# Fitting a minibinder to a Mesorhizobium SRPBCC protein

The binder covers a mostly helical surface on an SRPBCC domain-containing protein from an unclassified Mesorhizobium. Short helices from early in the target chain meet the end of a later helix there, bordered by loops and charged side chains. The 71-residue minibinder lays its second and third helices across this patch.

Target sequence: MAVSSNLRSQASNSVLLRTRRSFDHAREAVYAAWVTPEIVRRWLFVSPGNKIISVQIEAHLGGLFSVDELNNEEMIKHWGHFTRVDPPRRLAFTLNVPKNFHGEARIAVDIAKTAEGCRLTLTQSVAGPENAERIWQGMFDGLTNVLQGRQAFERL

Starting binder: MSEEEKDEKLVAEYAKKLDPEELQEVMALSAIATEGENEGKKLSPEEFAKYMRKHFLKIYKIFMEAKKKDQ

Backbone model:
């Protein structure tokens, strides 16, 4: 029966967070920073004092990604798959981080042109930690620094 | 023609198709990605140039795909 699939679809659309960040860079530059492993390792899921030891990204519909972070002797794994890849405007993926939160989050990233560069809107739904907005905004600070040629945690 | 020579020729050709601001962004992103190669370990000048060309070509494709969609 179609009823159960409709209920599952509605549940997967529950939004927990919508947050935004403007960048003084072309949206193509910001998009490239999400899908280029050598750039991702400098800002995405990077915590102060921790080391990114592995990044794999297959940026196409159904492609897998993983980012492994080492905290002392403990591995923090971030993984999922892309559910939408529409360069340079939109990227969507599932996200599993069992060390940080239960369940599988759904992340949608929309990058819109502005007069000064671009505006990134991130939506997280289904799952995530209570402090998700602070975590994402911290990573966006890191991305801003990296795009300016600085280290992710260097003060602007 | 070696792979390096092919890449160098393509980079030169593609750079002419970017306006100055786009070229600056592609070059900057290429350098950022190149600095991420080899787990961040220091690269020789030859290794750096090789990775710069490879990243340039990849990032150029991202920019050109966007241009098509904006037309």
């Amino acid at each position: 029966m179609a009823v159960s699939s409709n209920l599952r679809s509605q549940a997967s659309n529950s939004v927990l967070l919508r947050t935004r960040r403007s960048f003084d860079h072309a949206r193509e530059a910001v998009y490239a920073a999400w899908v280029t492993p050598e750039i991702v390792r400098r800002w995405l899921f990077v915590s102060p004092g921790n080391k990114i030891i592995s990044v794999q990204i297959e940026a196409h519909l159904g492609g897998l990604f993983s980012v492994d972070e080492l905290n002392n002797e403990e591995m923090i794994k971030h993984w999922g798959h892309f559910t939408r890849v529409d360069p340079p405007r939109r990227l969507a993926f599932t996200l599993n981080v069992p060390k940080n939160f239960h369940g599988e989050a759904r992340i949608a990233v929309d990058i819109a042109k502005t007069a000064e560069g671009c505006r990134l809107t991130l939506t997280q739904s289904v799952a995530g930690p209570e402090n998700a907005e602070r975590i994402w905004q911290g990573m966006f600070d890191g991305l801003t620094n990296v795009l300016q040629g600085r280290q992710a945690f260097e003060r602007l | 023609m070696s792979e390096e020579e092919k890449d160098e020729k393509l980079v030169a050709e593609y750079a002419k198709k970017l306006d100055p601001e786009e070229l600056q962004e592609v070059m900057a992103l290429s350098a950022i990605a190149t600095e991420g190669e080899n787990e961040g370990k220091k690269l020789s000048p030859e290794e750096f140039a090789k990775y710069m060309r490879k990243h340039f070509l990849k990032i150029y494709k991202i920019f050109m795909e966007a241009k098509k969609k904006d037309q």

All structures and binding effects here are computed predictions, not measurements. Each candidate makes one binder mutation in the reference, the best design so far, and only a mutation predicted to improve binding is carried forward.

## The face around target Ala32 and Glu38

Binder Ile62, on helix 3, rests against target Tyr31 and Ala32. Does the I62T candidate bind more tightly than the reference?

Prediction: No, far less tightly. Threonine reaches the same residues, and binder Lys58 gains a salt bridge to target Glu38. The smaller, more polar side chain probably covers this hydrophobic spot poorly.

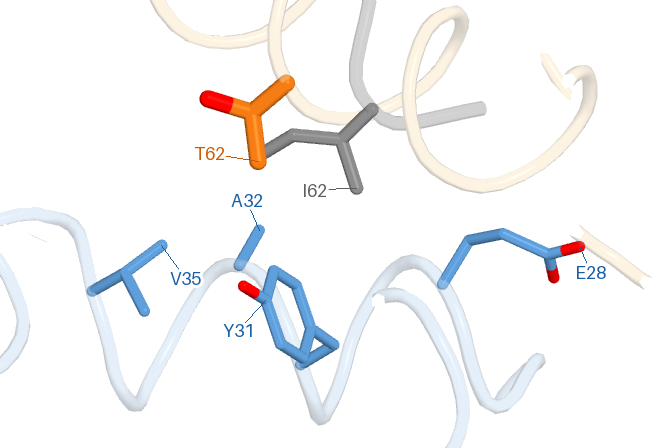
I62T beside target Tyr31, Ala32 and Val35, with the old side chain gray, the new one orange and target residues blue. Throughout, dashed lines are the polar contacts of just the one model drawn; the discussion ignores those that don't recur across predictions.

Binder His55, also on helix 3, leans on target Glu38. Would ordering H55Y give you a better binder?

Prediction: No, an equivalent one. Tyrosine keeps that contact while others nearby come and go, suggesting that either ring serves here.

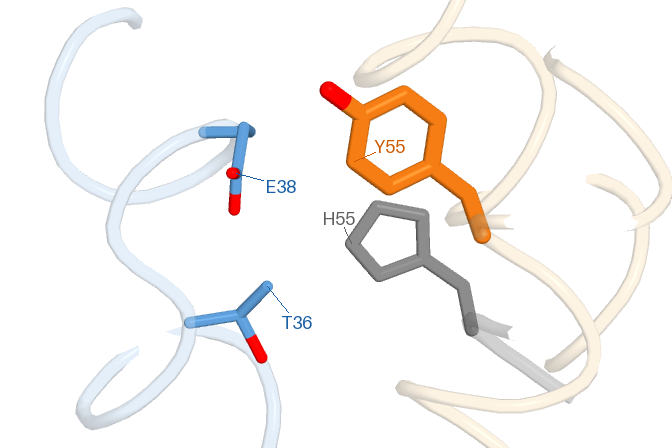
H55Y with target Thr36 and Glu38.

Binder Gly36, on helix 2, only grazes target Glu38, Arg41 and Arg42. Is there any binding benefit from G36D?

Prediction: None, it is a liability. Aspartate forms a salt bridge with target Arg42, but binder Ile32 and Ala33 both lose contact with target Ile39. The new charge pair may not repay the lost hydrophobic packing.

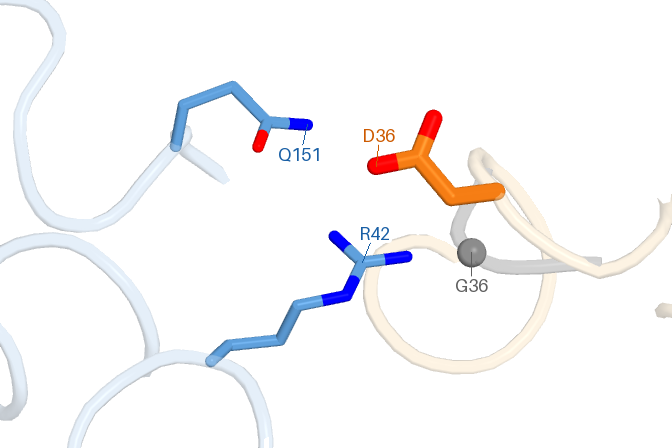
G36D near target Arg42 and Gln151, with the old binder overlaid on the new pose.

## Helix 2 and the interface rim

Binder Glu25, on helix 2, hydrogen-bonds to target His25 and to the backbone of target Ala26. Does E25L tighten binding?

Prediction: No, it weakens it. Leucine merely brushes target Ala26. Its side chain cannot form hydrogen bonds, which likely accounts for the loss.

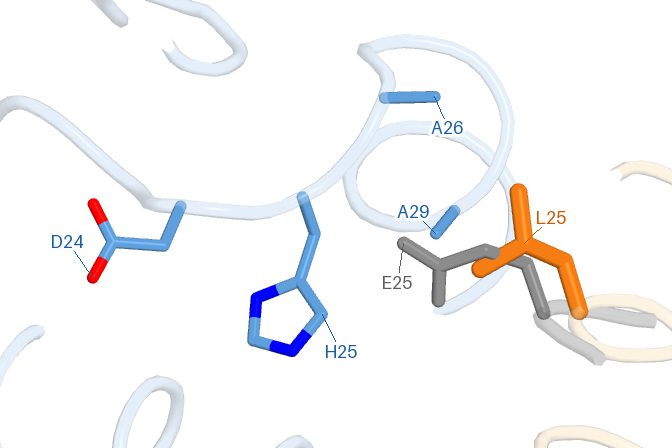
E25L with target His25, Ala26 and Ala29.

Binder Ile32, on helix 2, nestles among target Ile39, Arg42, Val146 and Leu147, and its backbone hydrogen-bonds to that arginine. Would I32K give you a better binder?

Prediction: No, a far worse one. The candidate has no reliable modelled pose, so its contacts cannot be read. A positive charge is plausibly unwelcome among hydrophobic side chains and beside an arginine.

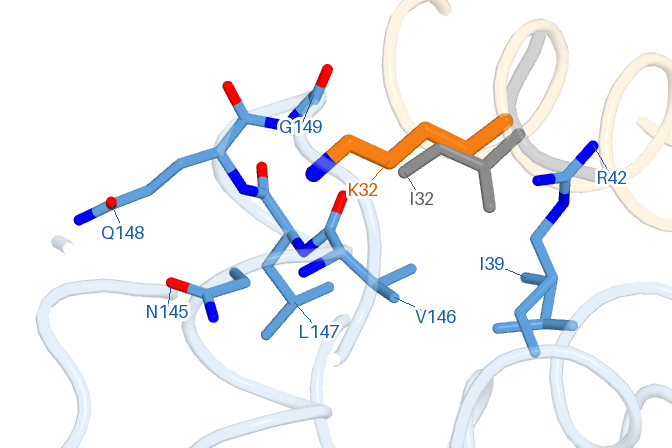
I32K overlaid on the earlier design's pose, among target Ile39, Arg42, Val146 and Leu147.

Binder Glu65, on helix 3, scarcely reaches target Pro87. Is anything gained from E65D?

Prediction: No benefit, no harm. The shorter aspartate keeps the charge and makes no lasting contact with the target. There was apparently little to lose.

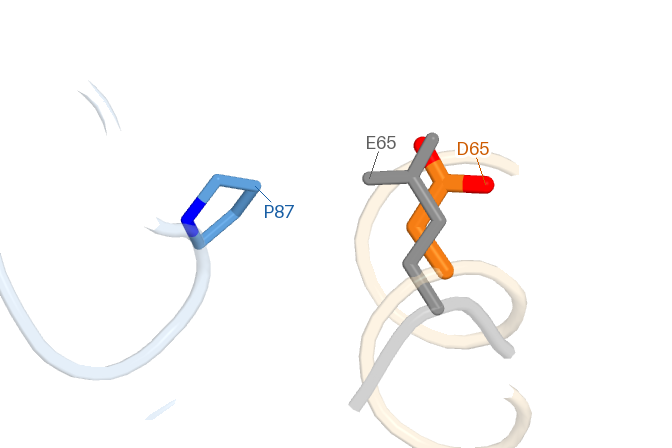
E65D near target Pro87.

Binder Ala33, on helix 2, touches target Ile39. Does the A33M candidate hold the target more tightly?

Prediction: No, about as tightly. Methionine spreads over target Thr36, Glu38 and Ile39, but binder Ile32 loses target Ile39, and binder Glu37 and His55 stop packing against target Glu38. The gains and losses seem to cancel.

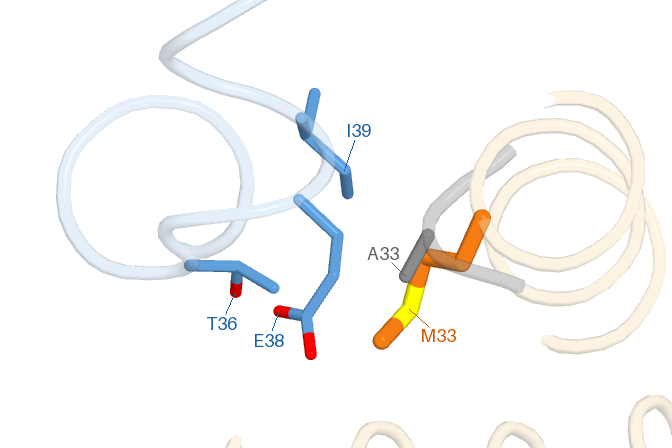
A33M with target Thr36, Glu38 and Ile39.

## Along the target helix from Glu28 to Ala32

Binder Leu29, on helix 2, sits against target Ala29 and Ile39. Would ordering L29Y get you a better binder than the reference?

Prediction: No, a much worse one. Tyrosine adds contacts with target Ala32 and Leu147 and a hydrogen bond to the backbone of target Ala29. Meanwhile binder Glu25 loses its bond to target Ala26, and binder Ala33 leaves target Ile39. The bulky ring may crowd its neighbours, so touching more of the target need not mean fitting it better.

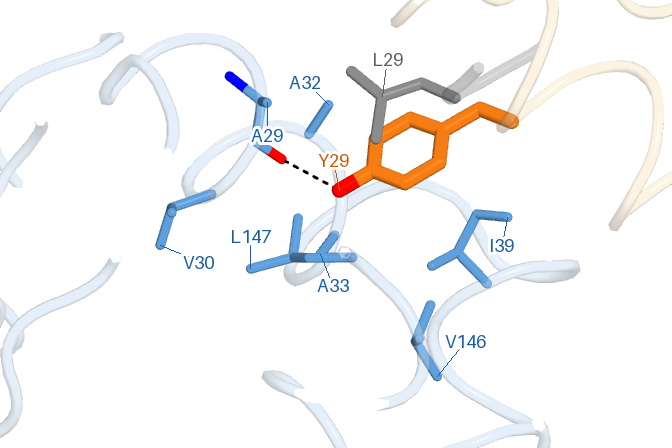
L29Y among target Ala29, Ala32, Ile39 and Leu147.

Binder Phe63, on helix 3, lies over target Glu28 and Ala29. Does binding benefit from F63L?

Prediction: No, it suffers. Leucine only skims target Glu28, and the bond from binder Glu25 to the backbone of target Ala26 disappears. The aromatic ring probably supplies reach and surface that leucine lacks.

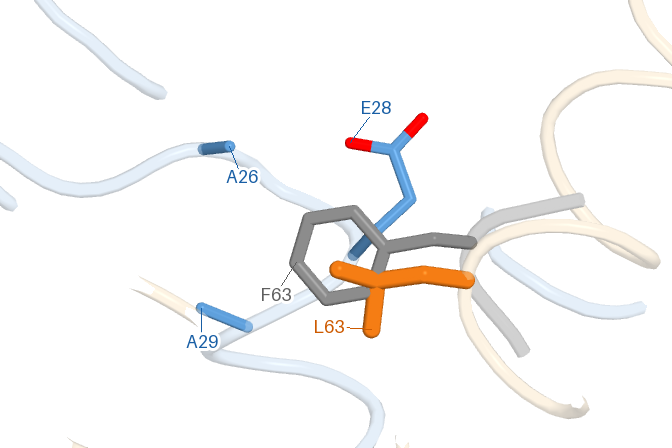
F63L with target Ala26, Glu28 and Ala29.

Return to binder Ile62, against target Tyr31 and Ala32. Does I62N bind more tightly than the reference?

Prediction: No, far less tightly. No dependable pose emerges from which to read contacts. As with threonine, the likely problem is a polar group on a hydrophobic patch.

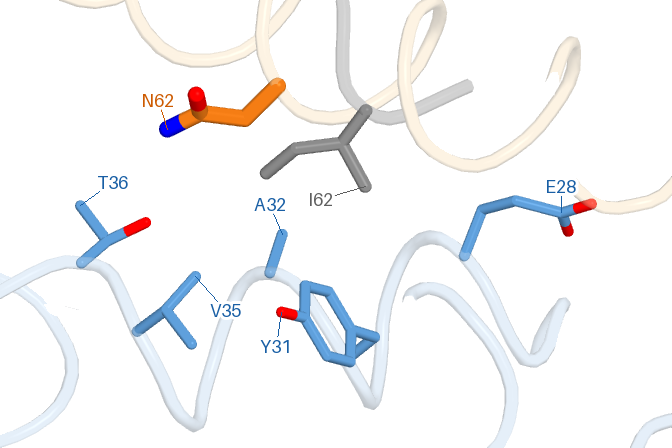
I62N with target Tyr31, Ala32, Val35 and Thr36.

## Where helix 2 meets target Val146 and His25

Binder Ile32 contacts target Ile39, Arg42, Val146 and Leu147. Would I32V give you a better binder?

Prediction: Yes, a better binder, and it becomes the reference. The pose shifts, and valine exchanges target Leu147 for Gly149 while keeping the other contacts and the backbone hydrogen bond to target Arg42. Binder Ala66 now reaches target Tyr31 too. Removing one carbon while staying branched and hydrophobic may let both helices settle more comfortably.

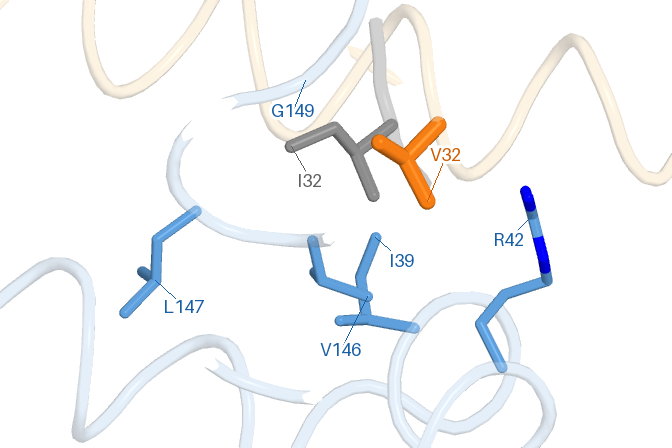
I32V among target Ile39, Arg42, Val146, Leu147 and Gly149.

In this reference, binder Glu25 lies against target His25 and Ala29, with hydrogen bonds to that histidine and the backbone of target Ala26. Is there any benefit from E25S?

Prediction: Yes, there is a benefit, and the reference becomes I32V+E25S. Serine keeps only the hydrogen bond to target His25. Elsewhere, binder Ala28 gains contact with target Gln148, while binder Asp70 loses its salt bridge to target Lys113. A small polar residue may let helix 2 sit closer while still satisfying the histidine.

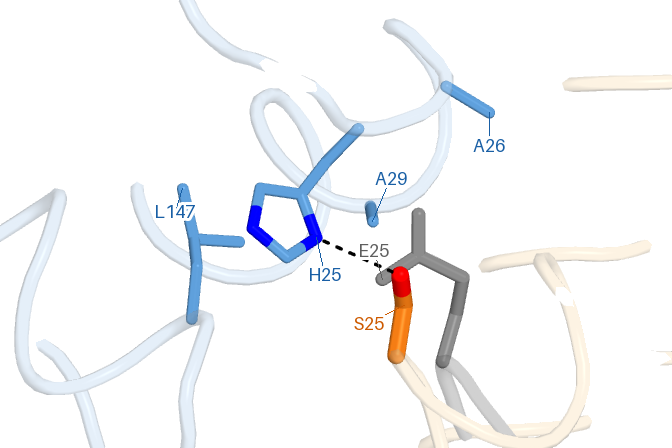
E25S with target His25, Ala26, Ala29 and Leu147.

Binder Val32 fits among target Ile39, Arg42, Val146 and Gly149. Does V32K tighten binding?

Prediction: No, it loosens it. Lysine keeps only the packing against target Val146 and brings its charge close to target Arg42. Repulsion and lost hydrophobic contact could explain both lysine candidates at this position.

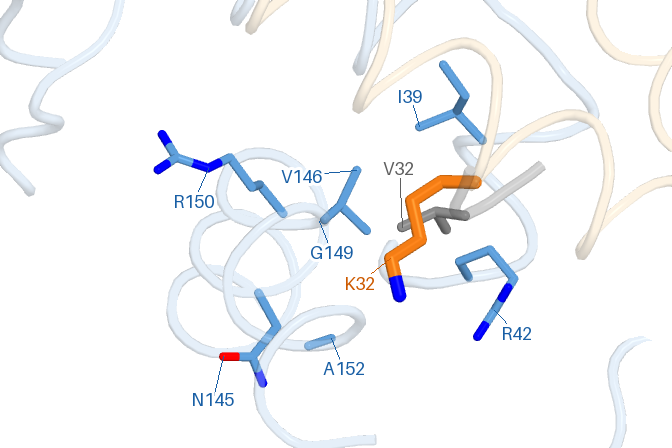
V32K among target Ile39, Arg42, Val146 and Gly149.

Binder Ala33 now makes only glancing contact with target Glu38 and Ile39. Would ordering A33Q give you a better binder?

Prediction: No, a far worse one. Glutamine presses against target Glu38, which loses its contact with binder His55 and its salt bridge with binder Lys58. Methionine, tolerated in the starting design, also reached target Ile39 and allowed that bridge. Glutamine may displace its neighbours without similar compensation.

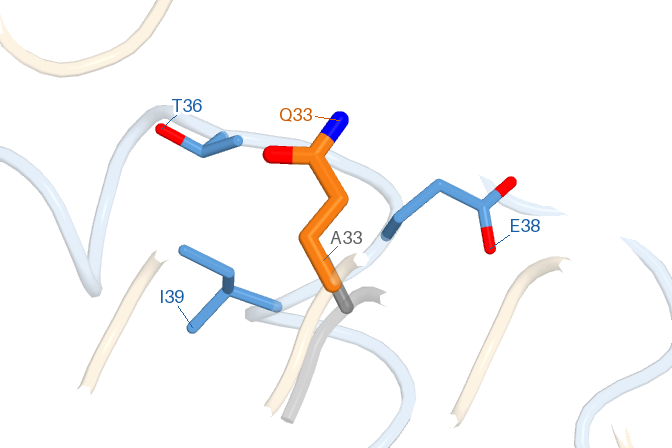
A33Q with target Thr36, Glu38 and Ile39.

Binder Ser25 hydrogen-bonds to target His25. Does S25L bring any binding benefit?

Prediction: None, it is a serious liability. Leucine touches target Ala29 and Arg150 but gives up the hydrogen bond. Binder Ala28, Leu29 and Val32 also lose target Gln148, Leu147 and Gly149, respectively. Leucine again removes a polar link, and here it appears to pry helix 2 away as well.

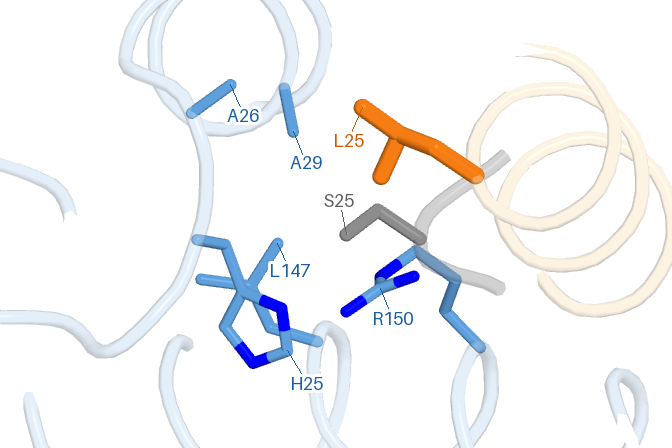
S25L with target His25, Ala29, Leu147 and Arg150.

## Helix 3 and the loop before it

Binder Ala66 tucks against target Glu28, Tyr31 and Pro88. Does the A66D candidate bind more tightly than the reference?

Prediction: No, far less tightly. Aspartate forms salt bridges with target Arg27 and Lys113 but sits near the negative target Glu28. The pose shifts, and helix 2 loses contacts with target His25, Leu147 and Gln148. Accommodating a larger, charged residue here probably unseats the other side of the interface.

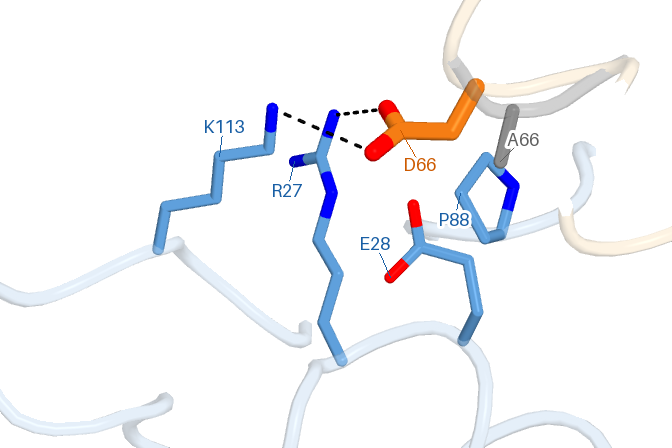
A66D among target Arg27, Glu28, Pro88 and Lys113, with the old binder overlaid on the new pose.

Binder Lys69 rests on target Pro87. Would K69M give you a better binder?

Prediction: No, an equivalent one. Methionine rests on the same proline, suggesting that this contact does not depend on lysine's charge.

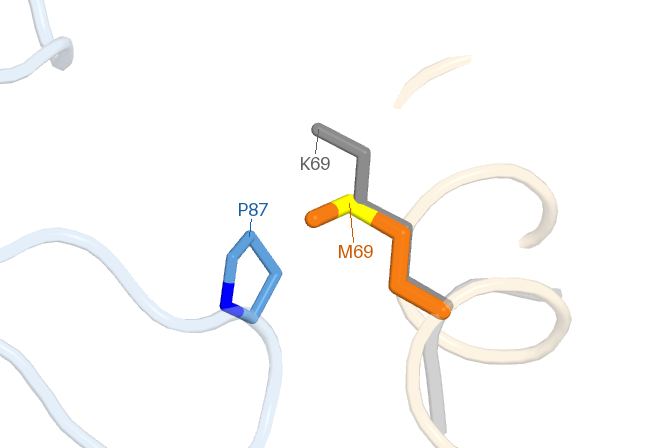
K69M beside target Pro87.

Binder Ile62 still covers target Tyr31 and Ala32. Is anything gained from I62Q?

Prediction: No, it is a major liability. Glutamine trades that packing for a hydrogen bond to target Thr36. Binder Glu35 gains a salt bridge with target Arg155, but binder Val32 loses its backbone bond to target Arg42, and binder Ala66 leaves target Tyr31. New polar contacts seem a poor substitute for isoleucine's hydrophobic fit.

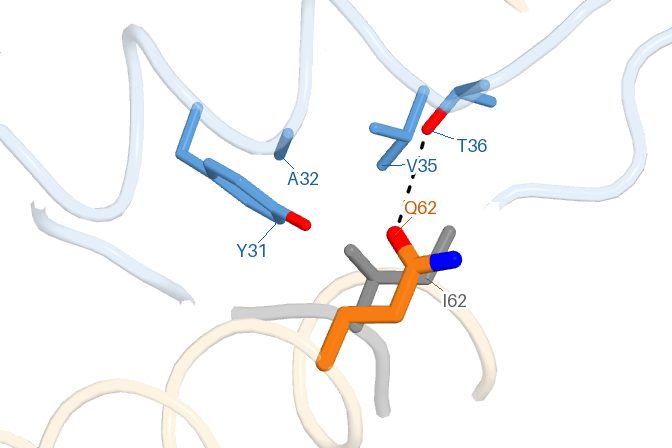
I62Q with target Tyr31, Ala32, Val35 and Thr36.

Binder Glu39, in the loop between helices 2 and 3, has no persistent contact with the target. Does E39D bind more tightly?

Prediction: No, about as tightly. Aspartate finds no stable partner either, which is presumably why the shortening matters little.

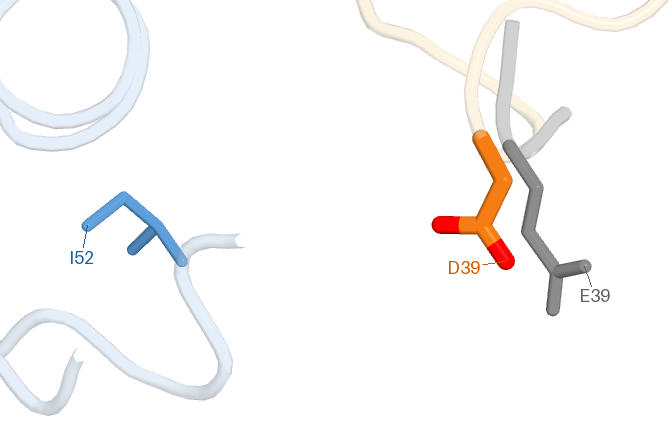
E39D with target Ile52.

## What this surface wants from a binder

The best design overall is I32V+E25S, predicted to bind far better than the starting design.

Final binder: MSEEEKDEKLVAEYAKKLDPEELQSVMALSAVATEGENEGKKLSPEEFAKYMRKHFLKIYKIFMEAKKKDQ

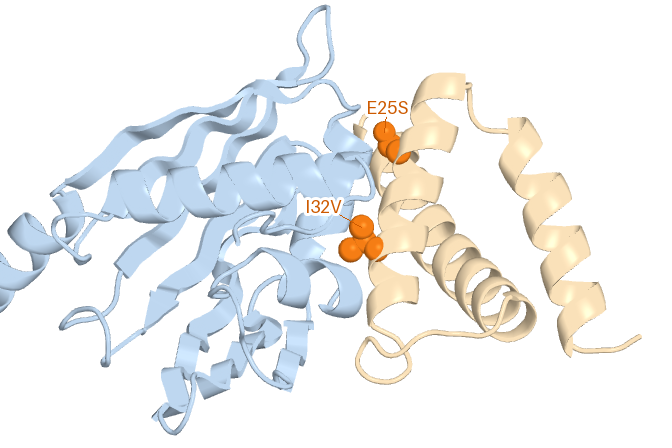
The whole final complex, with the target pale blue, the binder pale orange and the side chains changed by I32V+E25S as orange spheres.

The predictions favor a hydrophobic centre with carefully sized side chains. On helix 2, binder Leu29 and Val32 cover the patch around target Ile39 and Val146. Leucine is preferred to tyrosine at position 29, and valine to isoleucine or lysine at 32. On helix 3, binder Ile62 covers target Tyr31 and Ala32, and every polar replacement tried is predicted to be far worse. Binder Phe63 is favored over leucine beside target Glu28 and Ala29.

Around that centre, the predictions favor a small hydrogen-bonding residue at binder position 25, facing target His25, and alanine over aspartate at 66. The final model also has salt bridges from binder Lys58 to target Glu38 and from binder Asp70 to target Arg27 and Arg89, though no candidate tests them directly. Binder positions 39, 55, 65 and 69 tolerate the changes tried, while position 33 accepts methionine in one background and fares badly with glutamine in another.

The predictions argue against charged or polar side chains in the centre, leucine at binder position 25, and salt bridges or hydrogen bonds gained at the expense of existing packing.